Engineer: The target is a BrnT family toxin from Acidobacteriaceae: MFDWDEANISHIARHDITPEEAEHVLLNDPLELMVQIHGDEERVLHVGATKALRYLVVLTTWREERLRVVTAYEAPRALRLKYIQGQRRQ

The starting nanobody, numbered sequentially along its chain: QVQLQESGGGLVMTGGSLRLSCAVSGRTYSLSRLAWFRQAPGKEREFVSGMNGLSGRTYSADSVKDRFTISRDKTKNTVYLQMNSLKPEDTAVYYCAAARYRLGFPYGDPNLYDYWGQGTQVTVSS

Predicted structure:
């Protein structure tokens, strides 16, 4: 499932984002934007919407069967539009 | 390492139904994209139906949207394609595909899938 601890919870709280909001984005078919390599781990950047239609960028890494949110922040306008366009085509 | 093995293909009459199975084995954790593709003779491989491996939400190509349903039984590590109201134009080799660690849109690009089965033939006759 999801990998939450004090570190990543407090990190995204700096952007007024809760674990529930980040989870909703990831569970409701975000748009994959890019893959980043950070040391020995692969990180994937997504854009999507919360239940309240807040548009977030969410960066994740997988730890076996757990999905970890590395960071999350409000999506810039260009990425929000890209997500909306991708969603319409699906 | 993940292995995919399709089964359930065969000959069926127009209007009939068929259920394809895809057995998933090996290191099956975090398969976040699951899909069926098909390829008819002389055509490009095309997306049929896909699933978000985390949420279980599904997506299908418009041509099959009301007739085909992708599903998954995590207990059996098996992905299914239920095909109803089959038409001759559904005749193709059907491929199961999966990707680890990738989540969300797009689903229809074959290059986004790391693991592929060998395919199973579906033939729909008049």
């Amino acid at each position: 499932m999801f990998d939450w601890d004090e570190a990543n919870i407090s990190h995204i709280a700096r952007h007024d984002i809760t674990p529930e909001e980040a989870e909703h984005v990831l569970l409701n078919d975000p748009l994959e934007l890019m893959v980043q390599i950070h040391g020995d781990e692969e990180r994937v950047l997504h854009v999507g919407a919360t239940k309240a239609l807040r548009y977030l960028v969410v960066l994740t890494t997988w730890r076996e069967e757990r999905l970890r949110v590395v960071t999350a922040y409000e999506a810039p306008r260009a990425l929000r539009l890209k997500y909306i366009q991708g969603q319409r085509r699906q | 390492q993940v292995q995919l093995q399709e089964s359930g293909g065969g000959l069926v009459m127009t209007g009939g139904s068929l259920r394809l199975s895809c057995a998933v084995s090996g290191r099956t954790y975090s398969l976040s994209r699951l899909a069926w593709f098909r390829q008819a003779p002389g055509k490009e491989r095309e997306f049929v139906s896909g699933m978000n491996g985390l949420s279980g939400r599904t997506y299908s190509a418009d041509s099959v949207k009301d007739r085909f349903t992708i599903s998954r039984d995590k207990t059996k590590n098996t992905v299914y394609l239920q095909m109803n109201s089959l038409k001759p134009e559904d005749t193709a080799v059907y491929y199961c595909a999966a990707a680890r660690y990738r989540l969300g849109f797009p689903y229809g690009d074959p290059n986004l899938y790391d693991y592929w089965g060998q395919g199973t033939q579906v033939t729909v006759s008049s």

Analyst: All the structures and binding outcomes here are computed, and none is measured.

Engineer: The first mutant is Arg27His + Tyr59Leu + Phe105Ile + Tyr107Lys. Arg27 has no steady contact, both tyrosines hydrogen-bond to target Asp29, and Phe105 lies against target Asp29, Pro30, Leu31 and Gln87. What happens?

Analyst: Computed binding goes down, and no reliable pose emerges. Losing both hydroxyls and the phenyl ring may weaken the grip around Asp29, but the changes can't be separated.

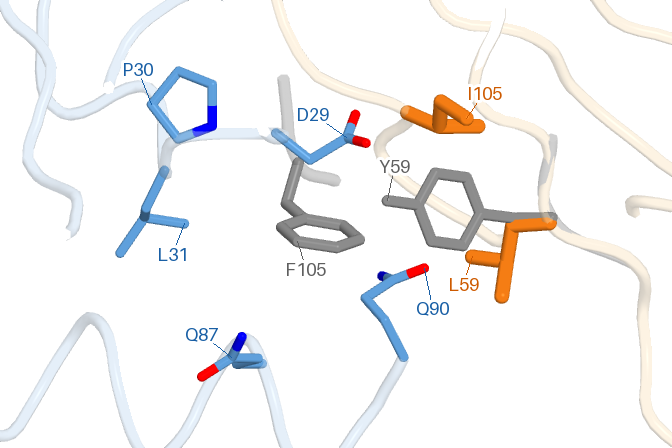
Phe105Ile and Tyr59Leu on the earlier pose near target Asp29, Pro30, Leu31 and Gln87, with old side chains gray, new ones orange and target residues blue. Here and below, any dashes link polar atoms that lie close in one sampled model; the discussion ignores those that don't recur across predictions.

Engineer: What about Ser32Tyr? This CDR1 serine only grazes target Trp62.

Analyst: Down goes computed binding, with the pose uncertain. There may be too little room for a ring.

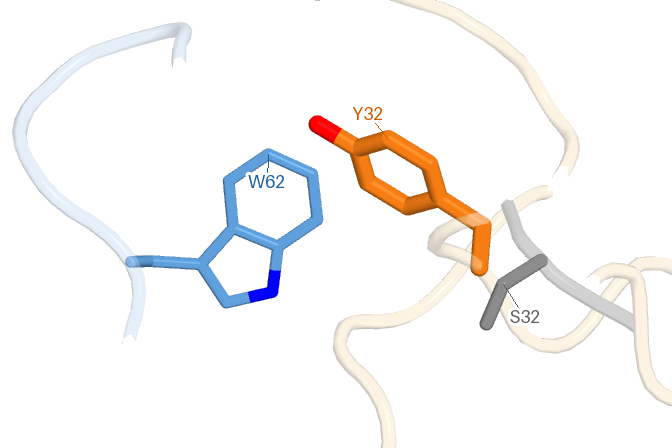
Ser32Tyr beside target Trp62.

Engineer: And Tyr29Arg + Ser55Ile? Tyr29 rests on target Glu64 and Glu65, while Ser55 hydrogen-bonds to the backbone of target Leu27.

Analyst: Computed binding goes down, without a trustworthy pose. Arginine might seem suited to the glutamates, but the lost ring or serine hydroxyl could matter more.

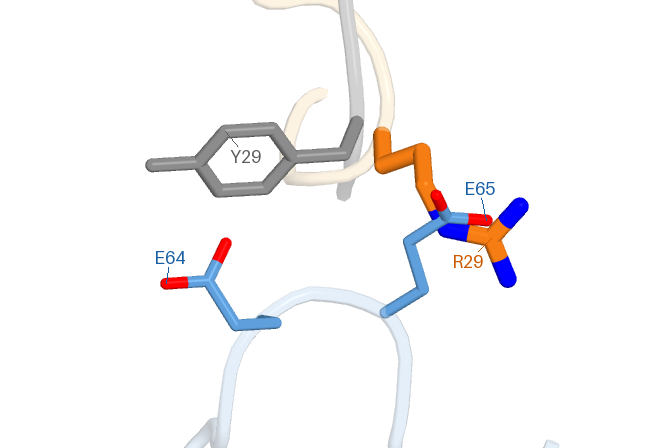
Tyr29Arg on the earlier pose, near target Glu64 and Glu65.

Engineer: In CDR2, Arg57 forms a salt bridge with target Asp29. How does Arg57Lys fare?

Analyst: Computed binding goes up, and this becomes the parent sequence. Lysine makes the same salt bridge, so the contacts don't explain the gain.

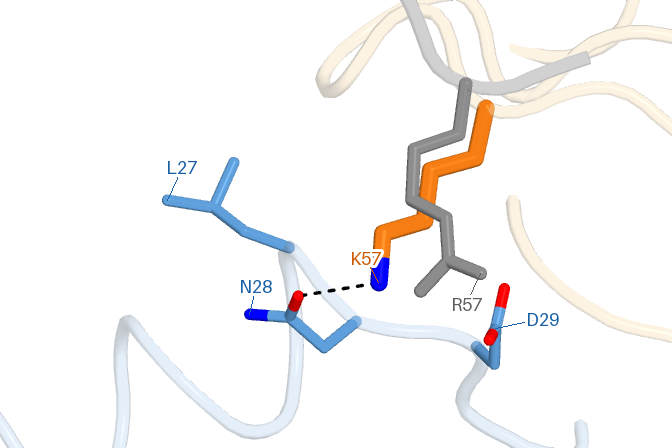
Arg57Lys near target Leu27, Asn28 and Asp29.

Engineer: Next is Tyr29Leu + Ser32Asn + Leu54Ala + Gly104Thr. Tyr29 sits on the two glutamates, and Leu54 on target Met1, Leu27 and Trp62. Ser32 brushes Trp62, and Gly104 brushes target Pro30.

Analyst: Computed binding goes down sharply, and the pose is unresolved. Alanine probably leaves a hydrophobic patch poorly covered, though any of the four could contribute.

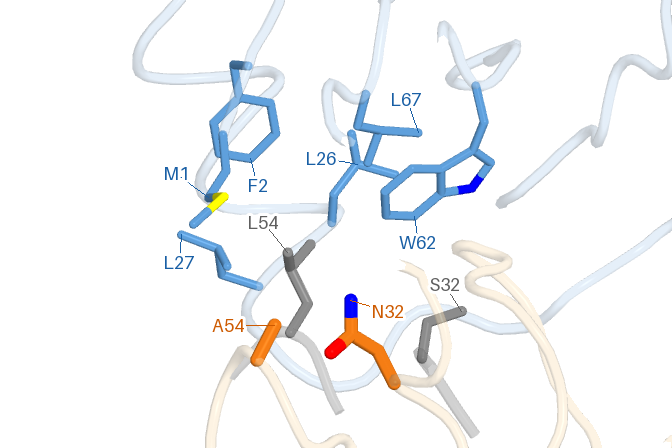
Leu54Ala and Ser32Asn on the earlier pose, near target Met1, Leu27 and Trp62.

Engineer: What of Arg102Tyr + Pro106Gly in CDR3? Arg102 forms a salt bridge with target Glu32 and touches target Val35; Pro106 has no stable contact.

Analyst: Computed binding goes up a lot, giving a new parent sequence. The pose shifts: Tyr102's backbone hydrogen-bonds to Glu32, and Gly106 grazes target Gln90. Binder Ser32 now bonds to Glu32 too, while Tyr29 gains packing on Trp62 and a bond to Glu64's backbone. The Arg33 and Lys57 salt bridges and Ser55's hydrogen bond disappear. A more flexible loop may let the binder settle better, but neither change is tested alone.

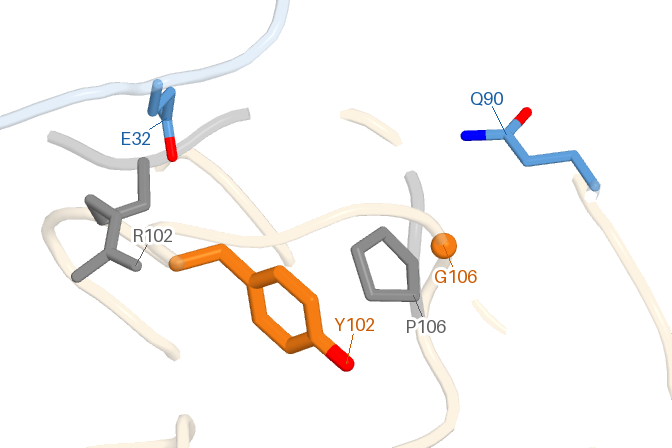
Arg102Tyr and Pro106Gly near target Glu32 and Gln90, with the old binder laid onto the new pose.

Engineer: Then Ser30Thr + Leu34Met + Lys57Arg + Tyr102Ala? Ser30 touches Trp62, Leu34 has no steady contact, Lys57 now hydrogen-bonds to target Asn28, and Tyr102 holds Glu32 through its backbone.

Analyst: Computed binding goes a long way down. Thr30 and Ala102 keep those contacts, and binder Met34 makes no steady one. Arg57 regains the Asp29 salt bridge and Gly104 adds a backbone bond to Glu32, but Leu103 loses its packing there. Perhaps the tyrosine ring supports the loop; arginine also already trailed lysine at 57.

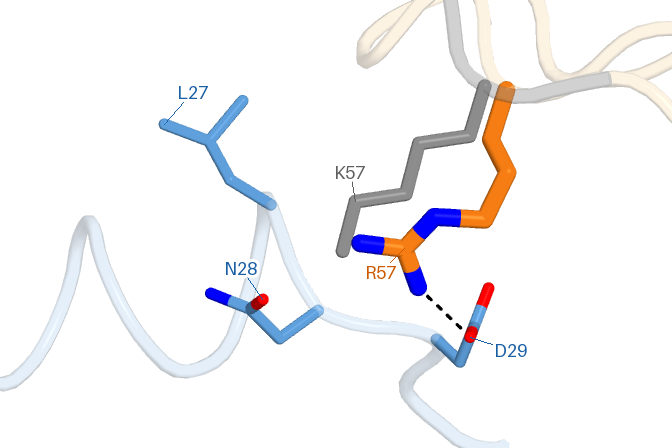
Lys57Arg beside target Leu27, Asn28 and Asp29.

Engineer: Consider Tyr29Phe + Ser30Thr + Arg100Ser + Gly104Glu. Tyr29 and Ser30 share Trp62, Tyr29 also bonds to Glu64, Arg100 pairs with target Glu42, and Gly104 skims target Leu31 and Glu32.

Analyst: The mutant sends computed binding far down and has no dependable pose. Removing a salt bridge while placing a negative charge near Glu32 plausibly suits this acidic surface badly.

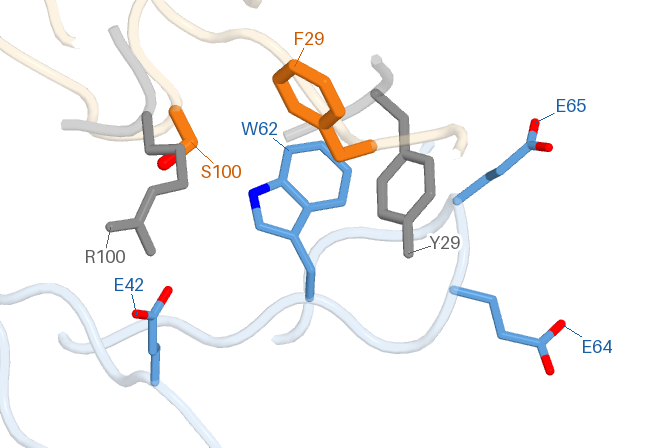
Tyr29Phe and Arg100Ser on the earlier pose, near target Glu42, Trp62, Glu64 and Glu65.

Engineer: Leu103 packs against target Glu32 and Met34. What does Leu103Asn do?

Analyst: It takes computed binding down. Asparagine only brushes target Glu32 and Leu33, suggesting that this strand favors a larger, nonpolar partner.

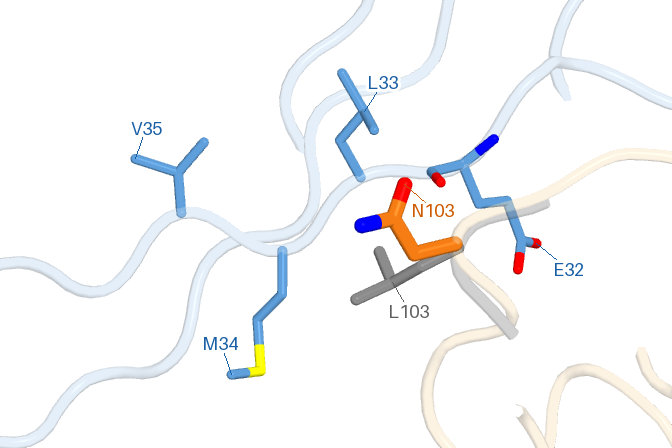
Leu103Asn along target Glu32 to Val35.

Engineer: And Ser30Glu, where the serine leans on Trp62?

Analyst: Computed binding is about level, so the parent sequence stays. Glutamate also rests on Trp62, and the position appears to tolerate its length and charge.

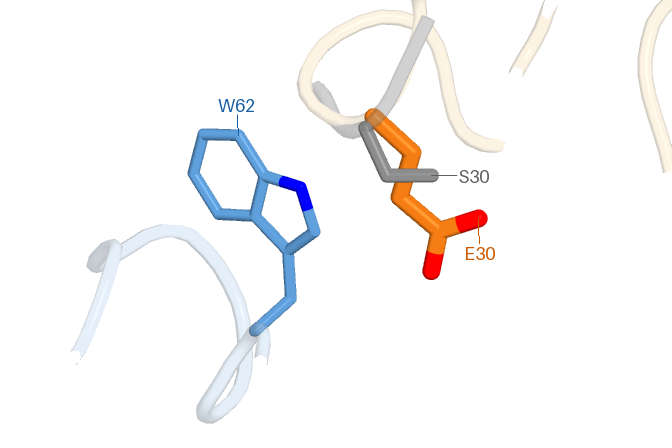
Ser30Glu beside target Trp62.

Engineer: How about Ser30Tyr + Leu54Val + Leu103Arg + Phe105His? Ser30 meets Trp62, and Leu103 meets Glu32 and Met34. Leu54 covers target Met1, Leu26, Leu27 and Leu67; Phe105 covers target Leu31, Tyr83 and Gly86.

Analyst: Computed binding goes down steeply, leaving the placement in doubt. Three hydrophobic contact residues become smaller or more polar at once, which likely costs packing.

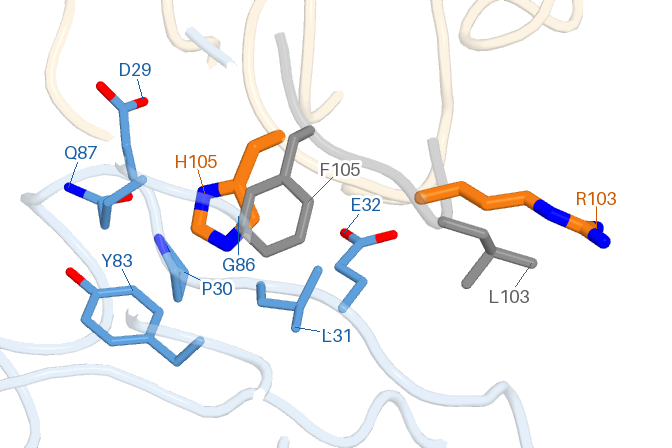
Phe105His and Leu103Arg near target Leu31, Glu32, Tyr83 and Gly86.

Engineer: Suppose we take Thr28Ser + Leu103Asn. Thr28 has no lasting contact, and Leu103 still lies on Glu32 and Met34.

Analyst: Computed binding goes down. Ser28 stays out of contact, and Asn103 only skims the strand. Binder Arg33 gains a salt bridge with Glu32 and Tyr59 settles on Asp29, but these apparently don't make up for the leucine.

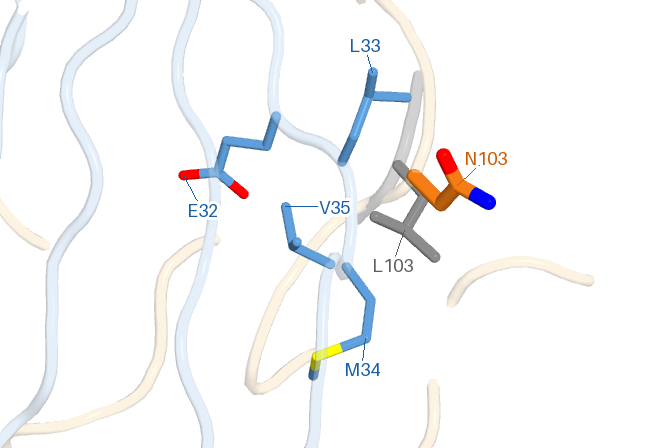
Leu103Asn near target Glu32, Leu33, Met34 and Val35.

Engineer: Binder Ser32 hydrogen-bonds to target Glu32. What follows from Ser32Phe?

Analyst: A large loss: computed binding goes down. Phenylalanine packs against target Val44 and Trp62, and Tyr59 against Asp29, but the serine's bond is gone. Since tyrosine also lost before that bond formed, bulk is probably part of the problem.

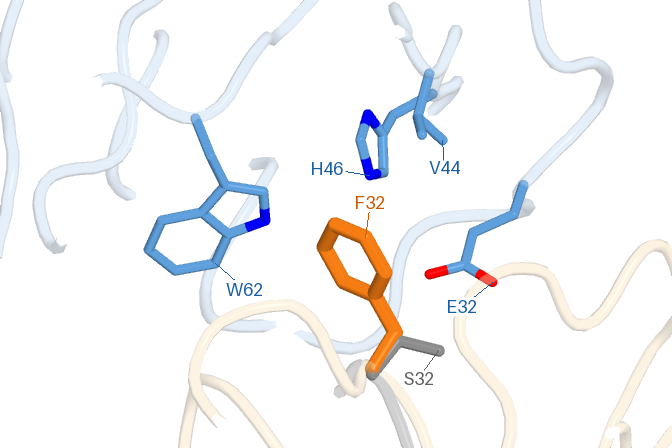
Ser32Phe among target Glu32, Val44, His46 and Trp62.

Engineer: And Ser32Ala + Arg33Val + Leu54Lys + Lys57Arg? Ser32 bonds to Glu32, Arg33 lightly touches Pro30 and Glu32, Leu54 covers its hydrophobic patch, and Lys57 bonds to Asn28.

Analyst: Computed binding goes down heavily, and no convincing pose remains. A charge among the target's leucines and the missing serine hydroxyl are both plausible causes.

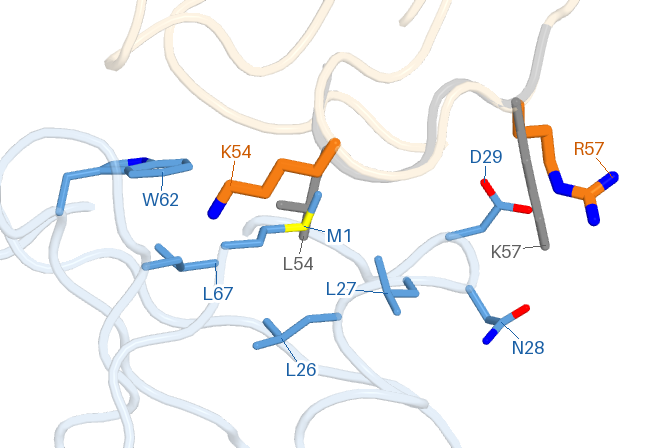
Leu54Lys and Lys57Arg on the earlier pose, near target Met1, Leu26, Leu27, Asn28 and Leu67.

Engineer: What about Ser30Glu + Leu34Met + Leu103Phe + Gly104Ala? Ser30 touches Trp62, Leu34 has no steady partner, Leu103 rests on target Glu32 and Met34, and Gly104 grazes Leu31 and Glu32.

Analyst: With these, computed binding goes up, and the mutant becomes the parent sequence. Phe103 spans target Glu32, Leu33, Met34 and Val35, and binder Arg33 regains its Glu32 salt bridge. Contacts at the other three positions are unchanged. The ring's wider coverage is a likely contributor, though it isn't isolated.

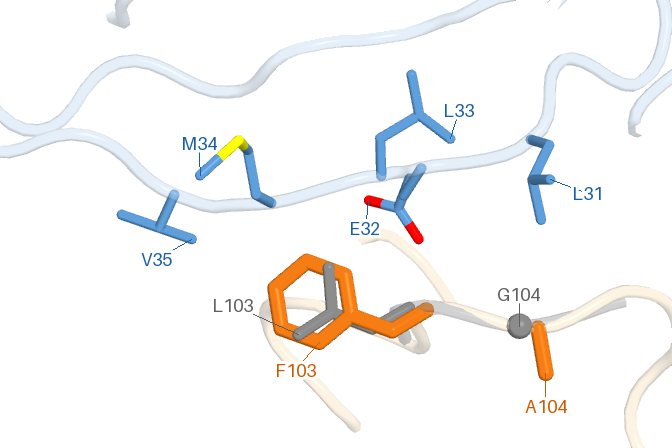
Leu103Phe and Gly104Ala along target Leu31 to Val35.

Engineer: And Phe103Asn + Phe105Gly? Phe103 covers that strand, while Phe105 contacts target Leu31, Tyr83, Gly86 and Gln87.

Analyst: Computed binding goes down by a wide margin, with no settled pose. Removing both rings presumably strips away much of CDR3's hydrophobic contact.

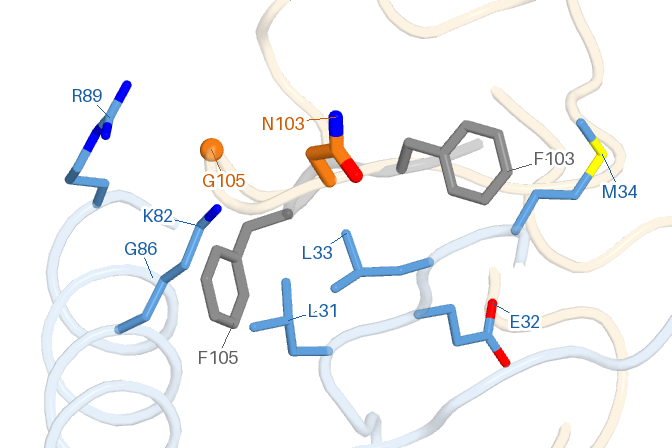
Phe103Asn and Phe105Gly near target Leu31 to Met34, Lys82 and Gly86.

Engineer: Which design comes out best?

Analyst: The one carrying Ser30Glu + Leu34Met + Arg57Lys + Arg102Tyr + Leu103Phe + Gly104Ala + Pro106Gly. Its predicted binding is far above the start's, and its interface is modelled with confidence: QVQLQESGGGLVMTGGSLRLSCAVSGRTYELSRMAWFRQAPGKEREFVSGMNGLSGKTYSADSVKDRFTISRDKTKNTVYLQMNSLKPEDTAVYYCAAARYYFAFGYGDPNLYDYWGQGTQVTVSS

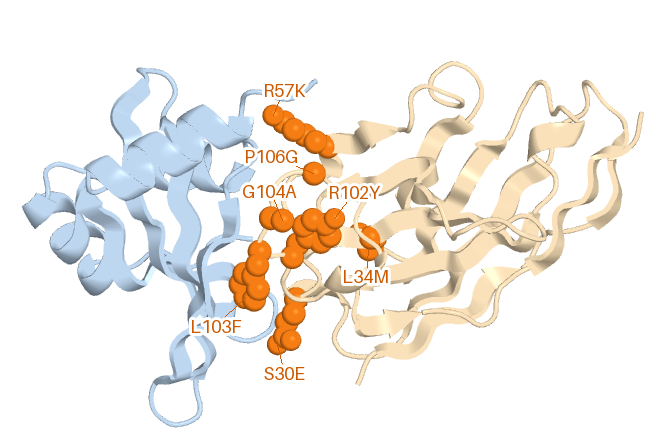
The whole final complex, with the target pale blue, the binder pale orange and side chains that differ from the start as orange spheres.

Engineer: So what does this target want from a binder?

Analyst: The predictions favor hydrophobic cover at several sites: Phe103 along target Glu32 to Val35, Phe105 between target Leu31 and the Tyr83 helix, Leu54 on the Met1, Leu26, Leu27 and Leu67 patch, and Tyr29 against Trp62 and the Glu64 loop. Binder Tyr101, never varied, packs on target Val35 and Val44.

Polar partners surround these. Target Glu32 takes the binder's small Ser32, positive Arg33 and the backbone of Tyr102, whose arrival with Gly106 brings the large gain. Target Glu42 pairs with Arg100, Asn28 with Lys57, and Asp29 with Tyr59. Binder position 30 accepts serine or glutamate.

The predictions most directly disfavor aromatic rings at binder position 32, asparagine at 103 and, in the starting pose, arginine rather than lysine at 57. They also argue against shrinking or adding polarity to 54 and 105, or removing Arg100, though that evidence comes only from combined changes.